Mutating a nanobody against a Pristionchus NTR domain

The target is an NTR domain-containing protein from Pristionchus.

Target sequence: MKIVVKPPKETFCDADWVSHIRLLTKEVGELVPGSPQGIENIRYEVEHVEVFKKPTDVDALSTEIFGSSLGDLRLEEGKEYLLCGRVKDGKLSCAACGQVKPEEVYLLVAEWNEIPASFIEEMKNFE

Starting nanobody, numbered sequentially along the chain: QVQLQESGGGLVQAGGSLRLSCAASGNIYDLAIMGWYRQAPGKEREFVAAISYYGRTLYADSVKGRFTISRDNAKNTVYLQMNSLKPEDTAVYYCASLFSDYWGQGTQVTVSS

All structures and changes in binding here are computed, not measured.

The first mutant combines Tyr29 to Ala in CDR1 with Tyr53 to Val in CDR2. Tyr29 lies against the target's Gly85, Arg86 and Gly98, while Tyr53 rests on its Ile3 and Cys97; they hydrogen bond to the backbone of Gly98 and Val4, respectively. This binder is predicted to engage the target less tightly than the starting design, which remains the running best. Ala29 only grazes the target and Val53 keeps just Cys97. The smaller side chains probably leave gaps, though their effects cannot be separated.

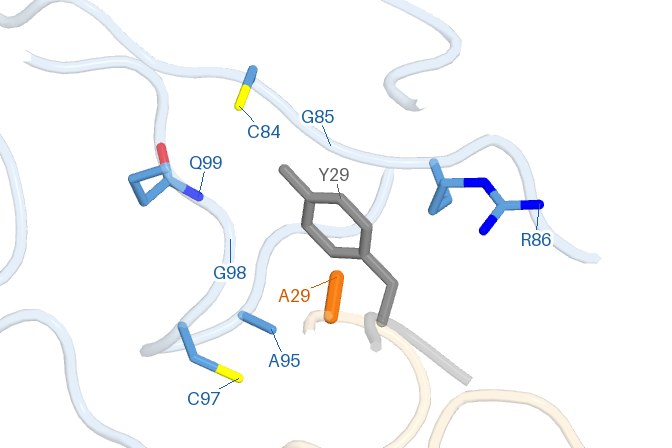
Tyr29 to Ala near the target's Gly85, Arg86 and Gly98, with the old side chain gray, the new one orange and target residues blue. Dashes in these pictures mark polar contacts in a single prediction; some don't hold up in repeat predictions, and the text doesn't count them.

Next is Tyr54 to Trp, in CDR2, where the tyrosine touches the target's Ile3, Asp72, Ala96, Cys97 and Leu108. The computed verdict is impaired binding. Trp54 no longer reaches Asp72 or Cys97, and the salt bridge from binder Arg56 to target Asp72 disappears. The larger ring may fit this site poorly and disturb its neighbors.

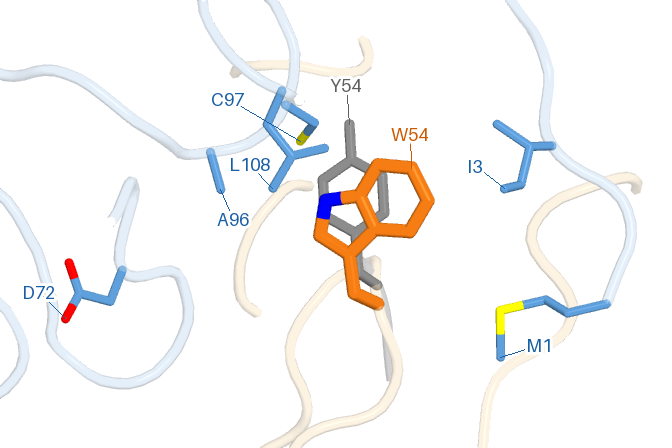
Tyr54 to Trp, with the target's Ile3, Asp72, Cys97 and Leu108.

Leu58 to Gly removes a CDR2 side chain that sits against the target's Leu31 and Pro33. The complex is predicted to form far less readily, and no reliable binding arrangement emerges. Glycine offers no hydrophobic side chain and loosens the backbone, either of which could explain this.

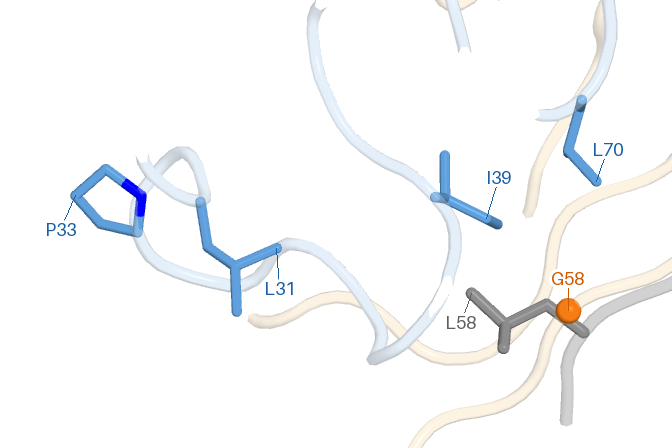
Leu58 to Gly, beside the target's Leu31 and Pro33.

Asn27 to Tyr and Tyr29 to Gln come together in CDR1. Asn27 touches the target's Arg86, and Tyr29 covers Gly85, Arg86 and Gly98. The modelled bond with the target is stronger, so this becomes the running best and both mutations carry forward. Tyr27 spreads over the target's Asp14, Ala15, Gly85 and Arg86, while Gln29 hydrogen bonds to the backbone of Cys84, Ala95, Cys97 and Gly98. The pair seems to divide the work, with a ring covering the surface and an amide satisfying backbone groups, but neither can be credited alone.

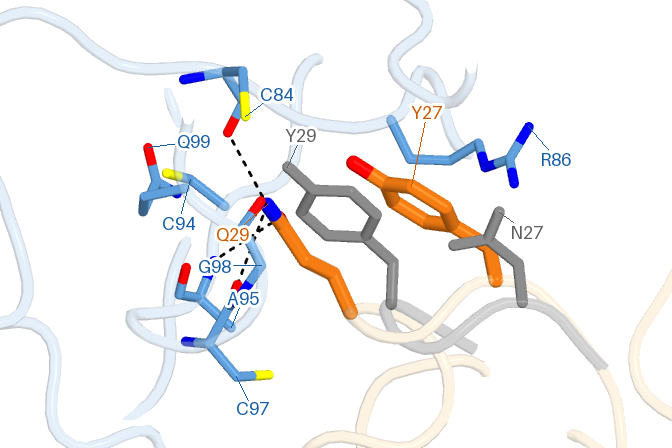
Asn27 to Tyr and Tyr29 to Gln, with the target's Cys84, Arg86, Ala95, Cys97 and Gly98.

Gln29 to Leu is paired with Ser52 to Met. Gln29 makes those backbone hydrogen bonds, and Ser52 in CDR2 bonds to the target's Asp72. Predicted binding trails the running best by a wide margin, with no dependable placement on the target. Leucine cannot replace the amide's bonds, and methionine is larger than serine and lacks its hydroxyl, so either could be responsible.

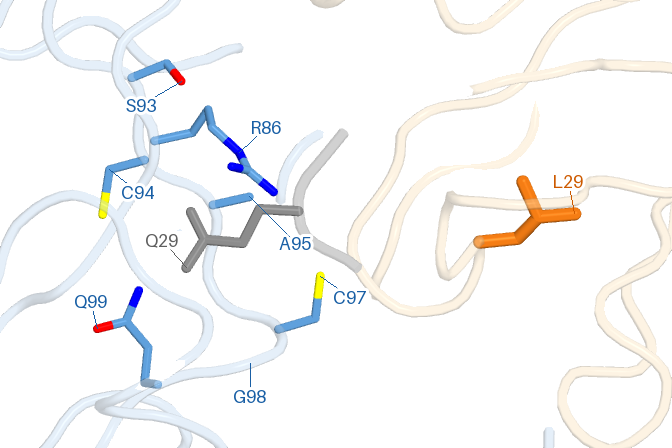
Gln29 to Leu laid onto the earlier design's pose, near the target's Ala95, Cys97 and Gly98.

Another mutant takes Ser52 to Lys and Phe99 to Gln. Ser52 bonds to the target's Asp72, while Phe99 in CDR3 lies on its Gly67, Ser68 and Ser93 and makes a backbone hydrogen bond to Lys88. This binder is expected to engage the target far less tightly, and its position is again unresolved. Lysine could in principle pair with Asp72, but it may be too long, and glutamine gives up the ring's broad surface.

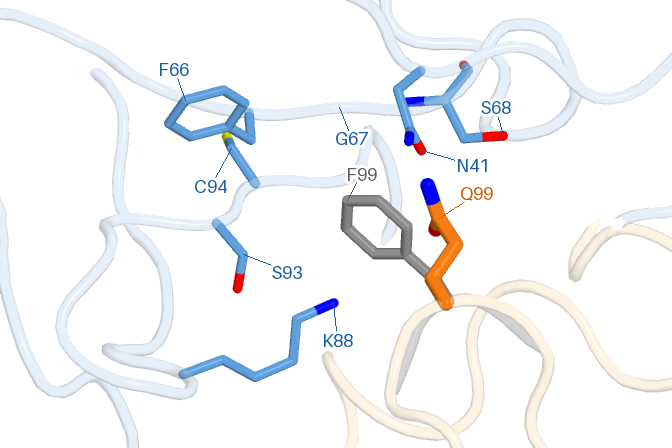
Phe99 to Gln laid onto the earlier design's pose, near the target's Gly67, Ser68 and Ser93.

Ile51 to Phe and Tyr54 to Asp both fall in CDR2. Ile51 only brushes the target's Met1, whereas Tyr54 sits among Ile3, Asp72, Ala96, Cys97 and Leu108. The prediction is a large impairment. The nanobody docks differently, with Asp54 forming a salt bridge to the target's Arg74 and Phe51 making no lasting contact. A carboxylate probably suits the original site poorly, given its hydrophobic residues and acidic Asp72, although Phe51 may contribute too.

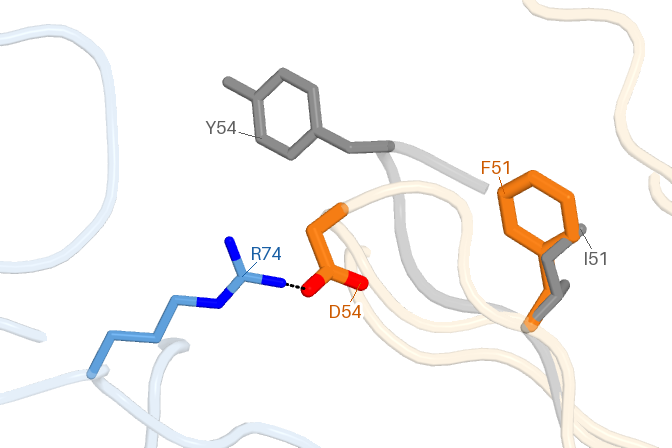
Tyr54 to Asp and Ile51 to Phe, with the old binder laid onto the new pose and the target's Arg74 drawn.

Then come Ile33 to Tyr and Tyr53 to Pro. Ile33 in CDR1 touches the target's Leu70 and Gly71, and Tyr53 touches Ile3, Val4 and Cys97. The complex is predicted to form about as readily as before, so the running best stays. In a different pose, Tyr33 keeps Leu70 and Gly71 and adds Cys97, while Pro53 has no consistent contact. The new ring may compensate for the lost one, but the changed pose makes that uncertain.

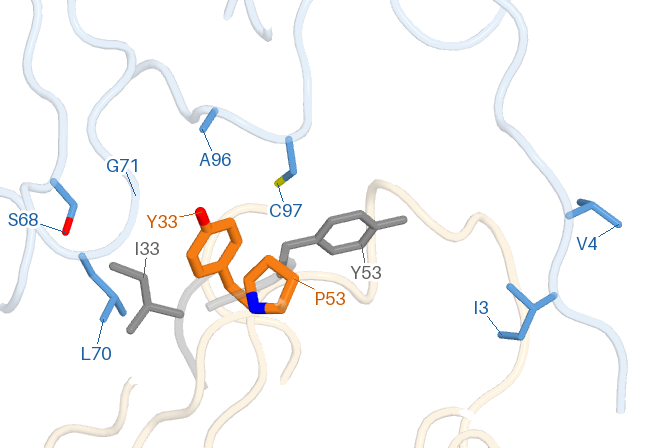
Ile33 to Tyr and Tyr53 to Pro, with the target's Ile3, Leu70, Gly71 and Cys97.

Gln29 to Tyr restores the original residue, alongside Leu58 to Lys. Gln29 bonds to the target backbone around Cys97, and Leu58 in the running best touches the target's Gly38 and Ile39. The computed bond with the target is much weaker. Tyr29 returns to Gly85, Arg86 and Gly98, keeping only the hydrogen bond to Gly98. Lys58 touches Pro36 and Ile39 and bonds to the Gln37 backbone. Both the lost amide and a charge against a largely nonpolar loop are plausible costs.

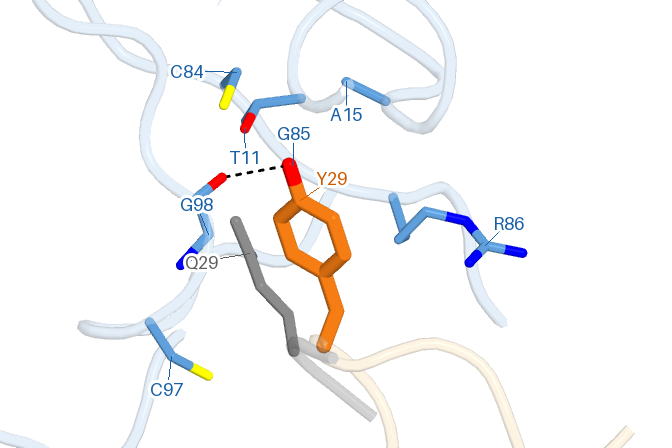
Gln29 to Tyr, with the target's Cys84, Gly85, Arg86 and Gly98.

Tyr53 to Leu with Phe99 to Ile replaces the rings lying on the target's Ile3 and Cys97 and on its Gly67, Ser68 and Ser93, respectively. Modelled binding falls behind the running best. Leu53 keeps Ile3 and Cys97 but loses the bond to Val4. Ile99 retains the backbone bond to Lys88, yet leaves the phenylalanine's patch for Glu40. That patch may need a flat ring, though this pair does not isolate the cause.

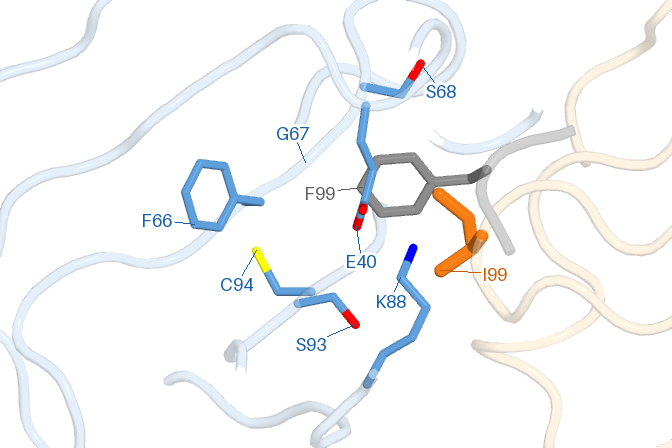
Phe99 to Ile, with the target's Glu40, Gly67, Ser68, Lys88 and Ser93.

Tyr53 to Phe, on its own, removes the hydroxyl from a residue that touches the target's Ile3 and Cys97 and bonds to the Val4 backbone. This binder is predicted to hold the target about as tightly as the running best, which is retained. Phe53 keeps only Cys97, so the Val4 bond and Ile3 contact appear dispensable.

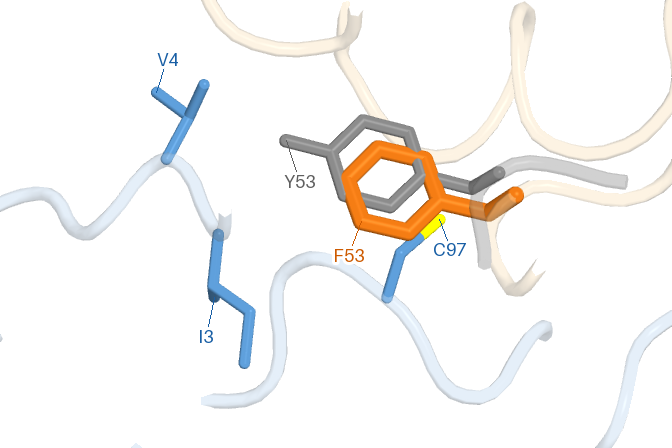
Tyr53 to Phe, with the target's Ile3, Val4 and Cys97.

Arg56 to Glu comes with Ser100 to Thr. Arg56 in CDR2 rests on the target's Leu70, bonds to the Ser69 backbone and forms a salt bridge with Asp72; Ser100 in CDR3 touches its Lys88. The computed verdict is essentially no change, and neither mutation is kept. Glu56 stays on Leu70 and bonds to the Gly71 backbone, while Thr100 only skims Lys88. Binder Ser52 also loses its bond to Asp72. These links to Asp72 seem to add little, perhaps because water competes for them.

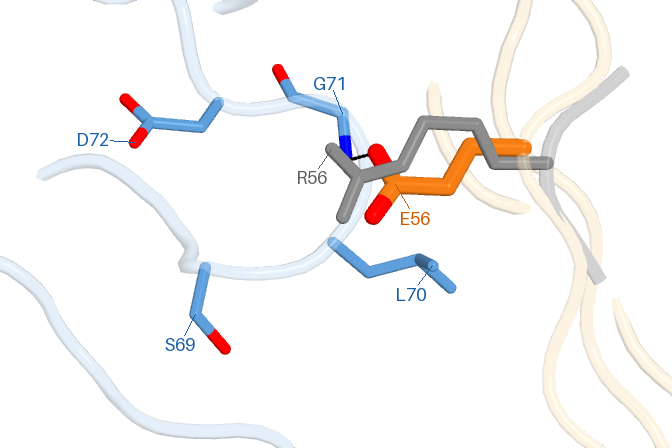
Arg56 to Glu, with the target's Ser69, Leu70, Gly71 and Asp72.

The next pair is Tyr53 to Gln and Leu58 to Ile. Tyr53 meets the target's Ile3, Val4 and Cys97, and Leu58 its Gly38 and Ile39. The complex is expected to form about as readily, leaving the running best in place. Gln53 still touches Ile3 and Cys97, and Ile58 settles against Leu31, Pro33 and Leu70. Position 53 apparently need not be aromatic, and isoleucine likely preserves the hydrophobic bulk at 58.

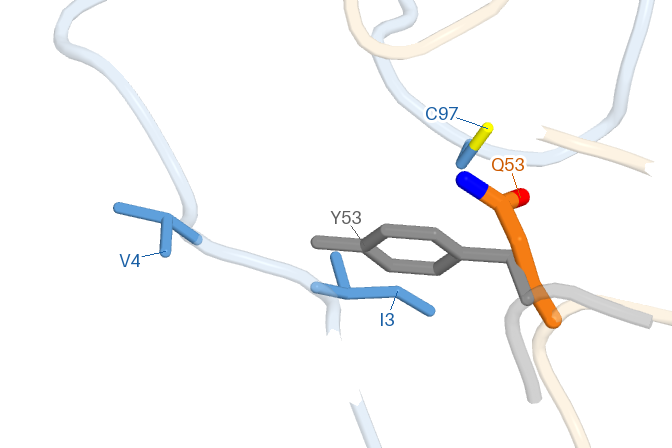
Tyr53 to Gln, with the target's Ile3, Val4 and Cys97.

Phe99 to Glu alone changes the residue covering the target's Gly67, Ser68 and Ser93. The predicted bond with the target is far weaker than in the running best. The pose shifts, Glu99 touches only Ala95, and binder Tyr27 leaves the target's Asp14 and Arg86. This suggests that the ring helps anchor the whole nanobody, and it fits the losses in the mutants carrying Gln99 or Ile99.

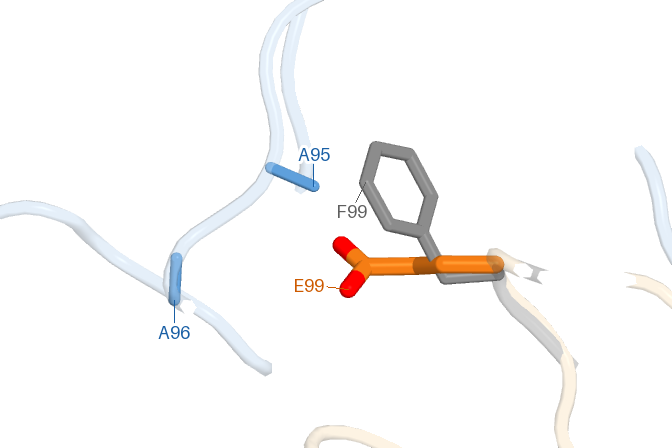
Phe99 to Glu, with the old binder laid onto the new pose, near the target's Ala95 and Ala96.

Gln29 to Asn and Ser52 to Phe alter the residues that bond, respectively, to the target backbone around Cys97 and to its Asp72. Computed binding lags far behind the running best. In a shifted pose, Asn29 bonds to the target's Lys101 and the backbone of Ala96 and Leu108, while Phe52 lies on Leu70 and Gly71. Asparagine may be too short for glutamine's partners, or phenylalanine too bulky for serine's place.

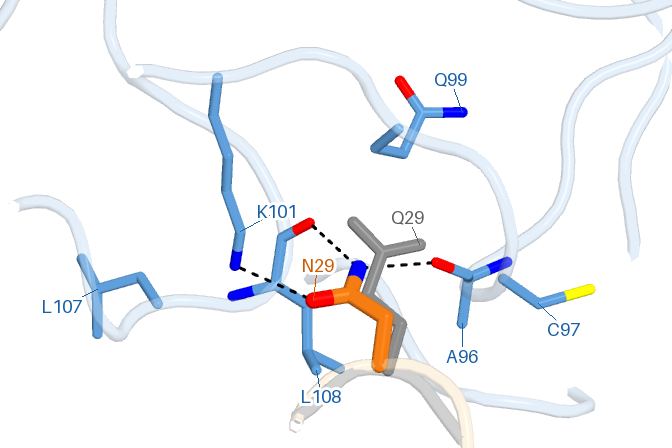
Gln29 to Asn, with the old binder laid onto the new pose, near the target's Ala96, Lys101 and Leu108.

Ser100 to Arg changes the small CDR3 residue beside the target's Lys88. This binder is predicted to engage the target much less tightly. The pose moves, Arg100 ends up near the target's Lys6 and Arg86, and binder Tyr27 slides toward Val4, Val5 and Lys6. A long, positive side chain probably fits badly among these basic residues, whereas the small, neutral threonine was tolerated.

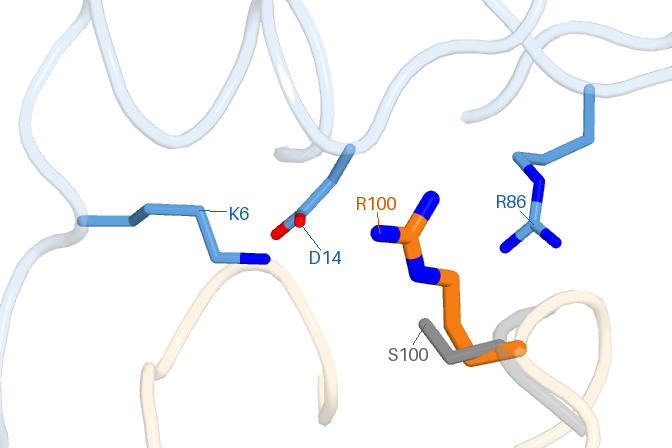
Ser100 to Arg, with the old binder laid onto the new pose, near the target's Lys6 and Arg86.

Tyr54 to Val replaces the ring that touches the target's Ile3, Asp72, Ala96, Cys97 and Leu108. The computed verdict is improved binding, and this becomes the running best. Val54 touches only Asp72 and Leu108, and binder Arg56 now sits near the like-charged target Arg74, so the contacts do not explain the gain. A compact, uncharged residue may simply fit more easily, consistent with the results for tryptophan and aspartate.

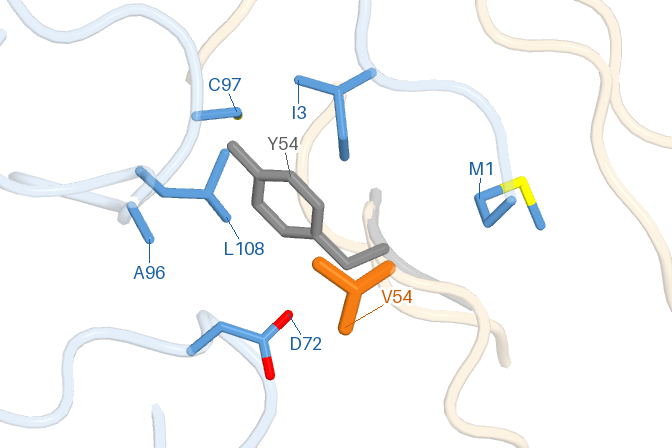
Tyr54 to Val, with the target's Ile3, Asp72, Cys97 and Leu108.

The best design overall carries Asn27 to Tyr, Tyr29 to Gln and Tyr54 to Val. It is predicted to bind far better than the start, with moderate confidence in the modelled interface.

Final sequence: QVQLQESGGGLVQAGGSLRLSCAASGYIQDLAIMGWYRQAPGKEREFVAAISYVGRTLYADSVKGRFTISRDNAKNTVYLQMNSLKPEDTAVYYCASLFSDYWGQGTQVTVSS

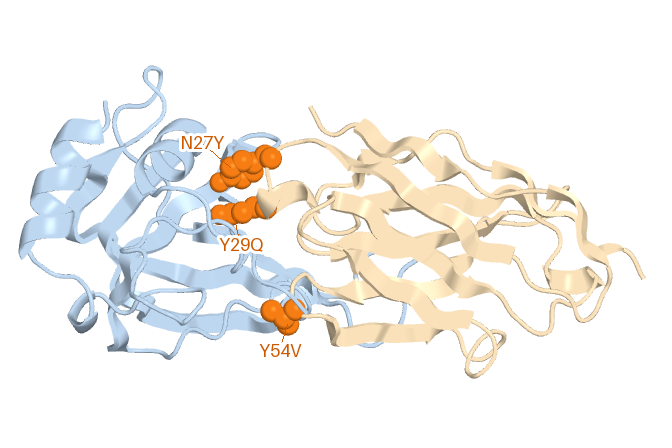
The whole final complex, with the target pale blue, the binder pale orange and the side chains that differ from the start as orange spheres.

Against this target, the predictions favor Tyr27 and Gln29 together on the binder, the ring covering the target's Asp14, Ala15, Gly85 and Arg86 and the amide bonding to its backbone at Cys84, Ala95, Cys97 and Gly98. They favor phenylalanine at binder position 99 over the target's Gly67, Ser68 and Ser93, leucine or isoleucine at 58, a compact hydrophobe at 54 beside the target's Leu108, and a small neutral residue at 100. Serine is the safest choice at 52, although its bulkier replacements were only tried alongside other mutations. Binder positions 53 and 56 look more forgiving. The predictions argue against tryptophan at 54, glycine at 58, glutamate at 99 and arginine at 100 and, less certainly, against aspartate at 54, lysine at 58 or giving up the glutamine at 29.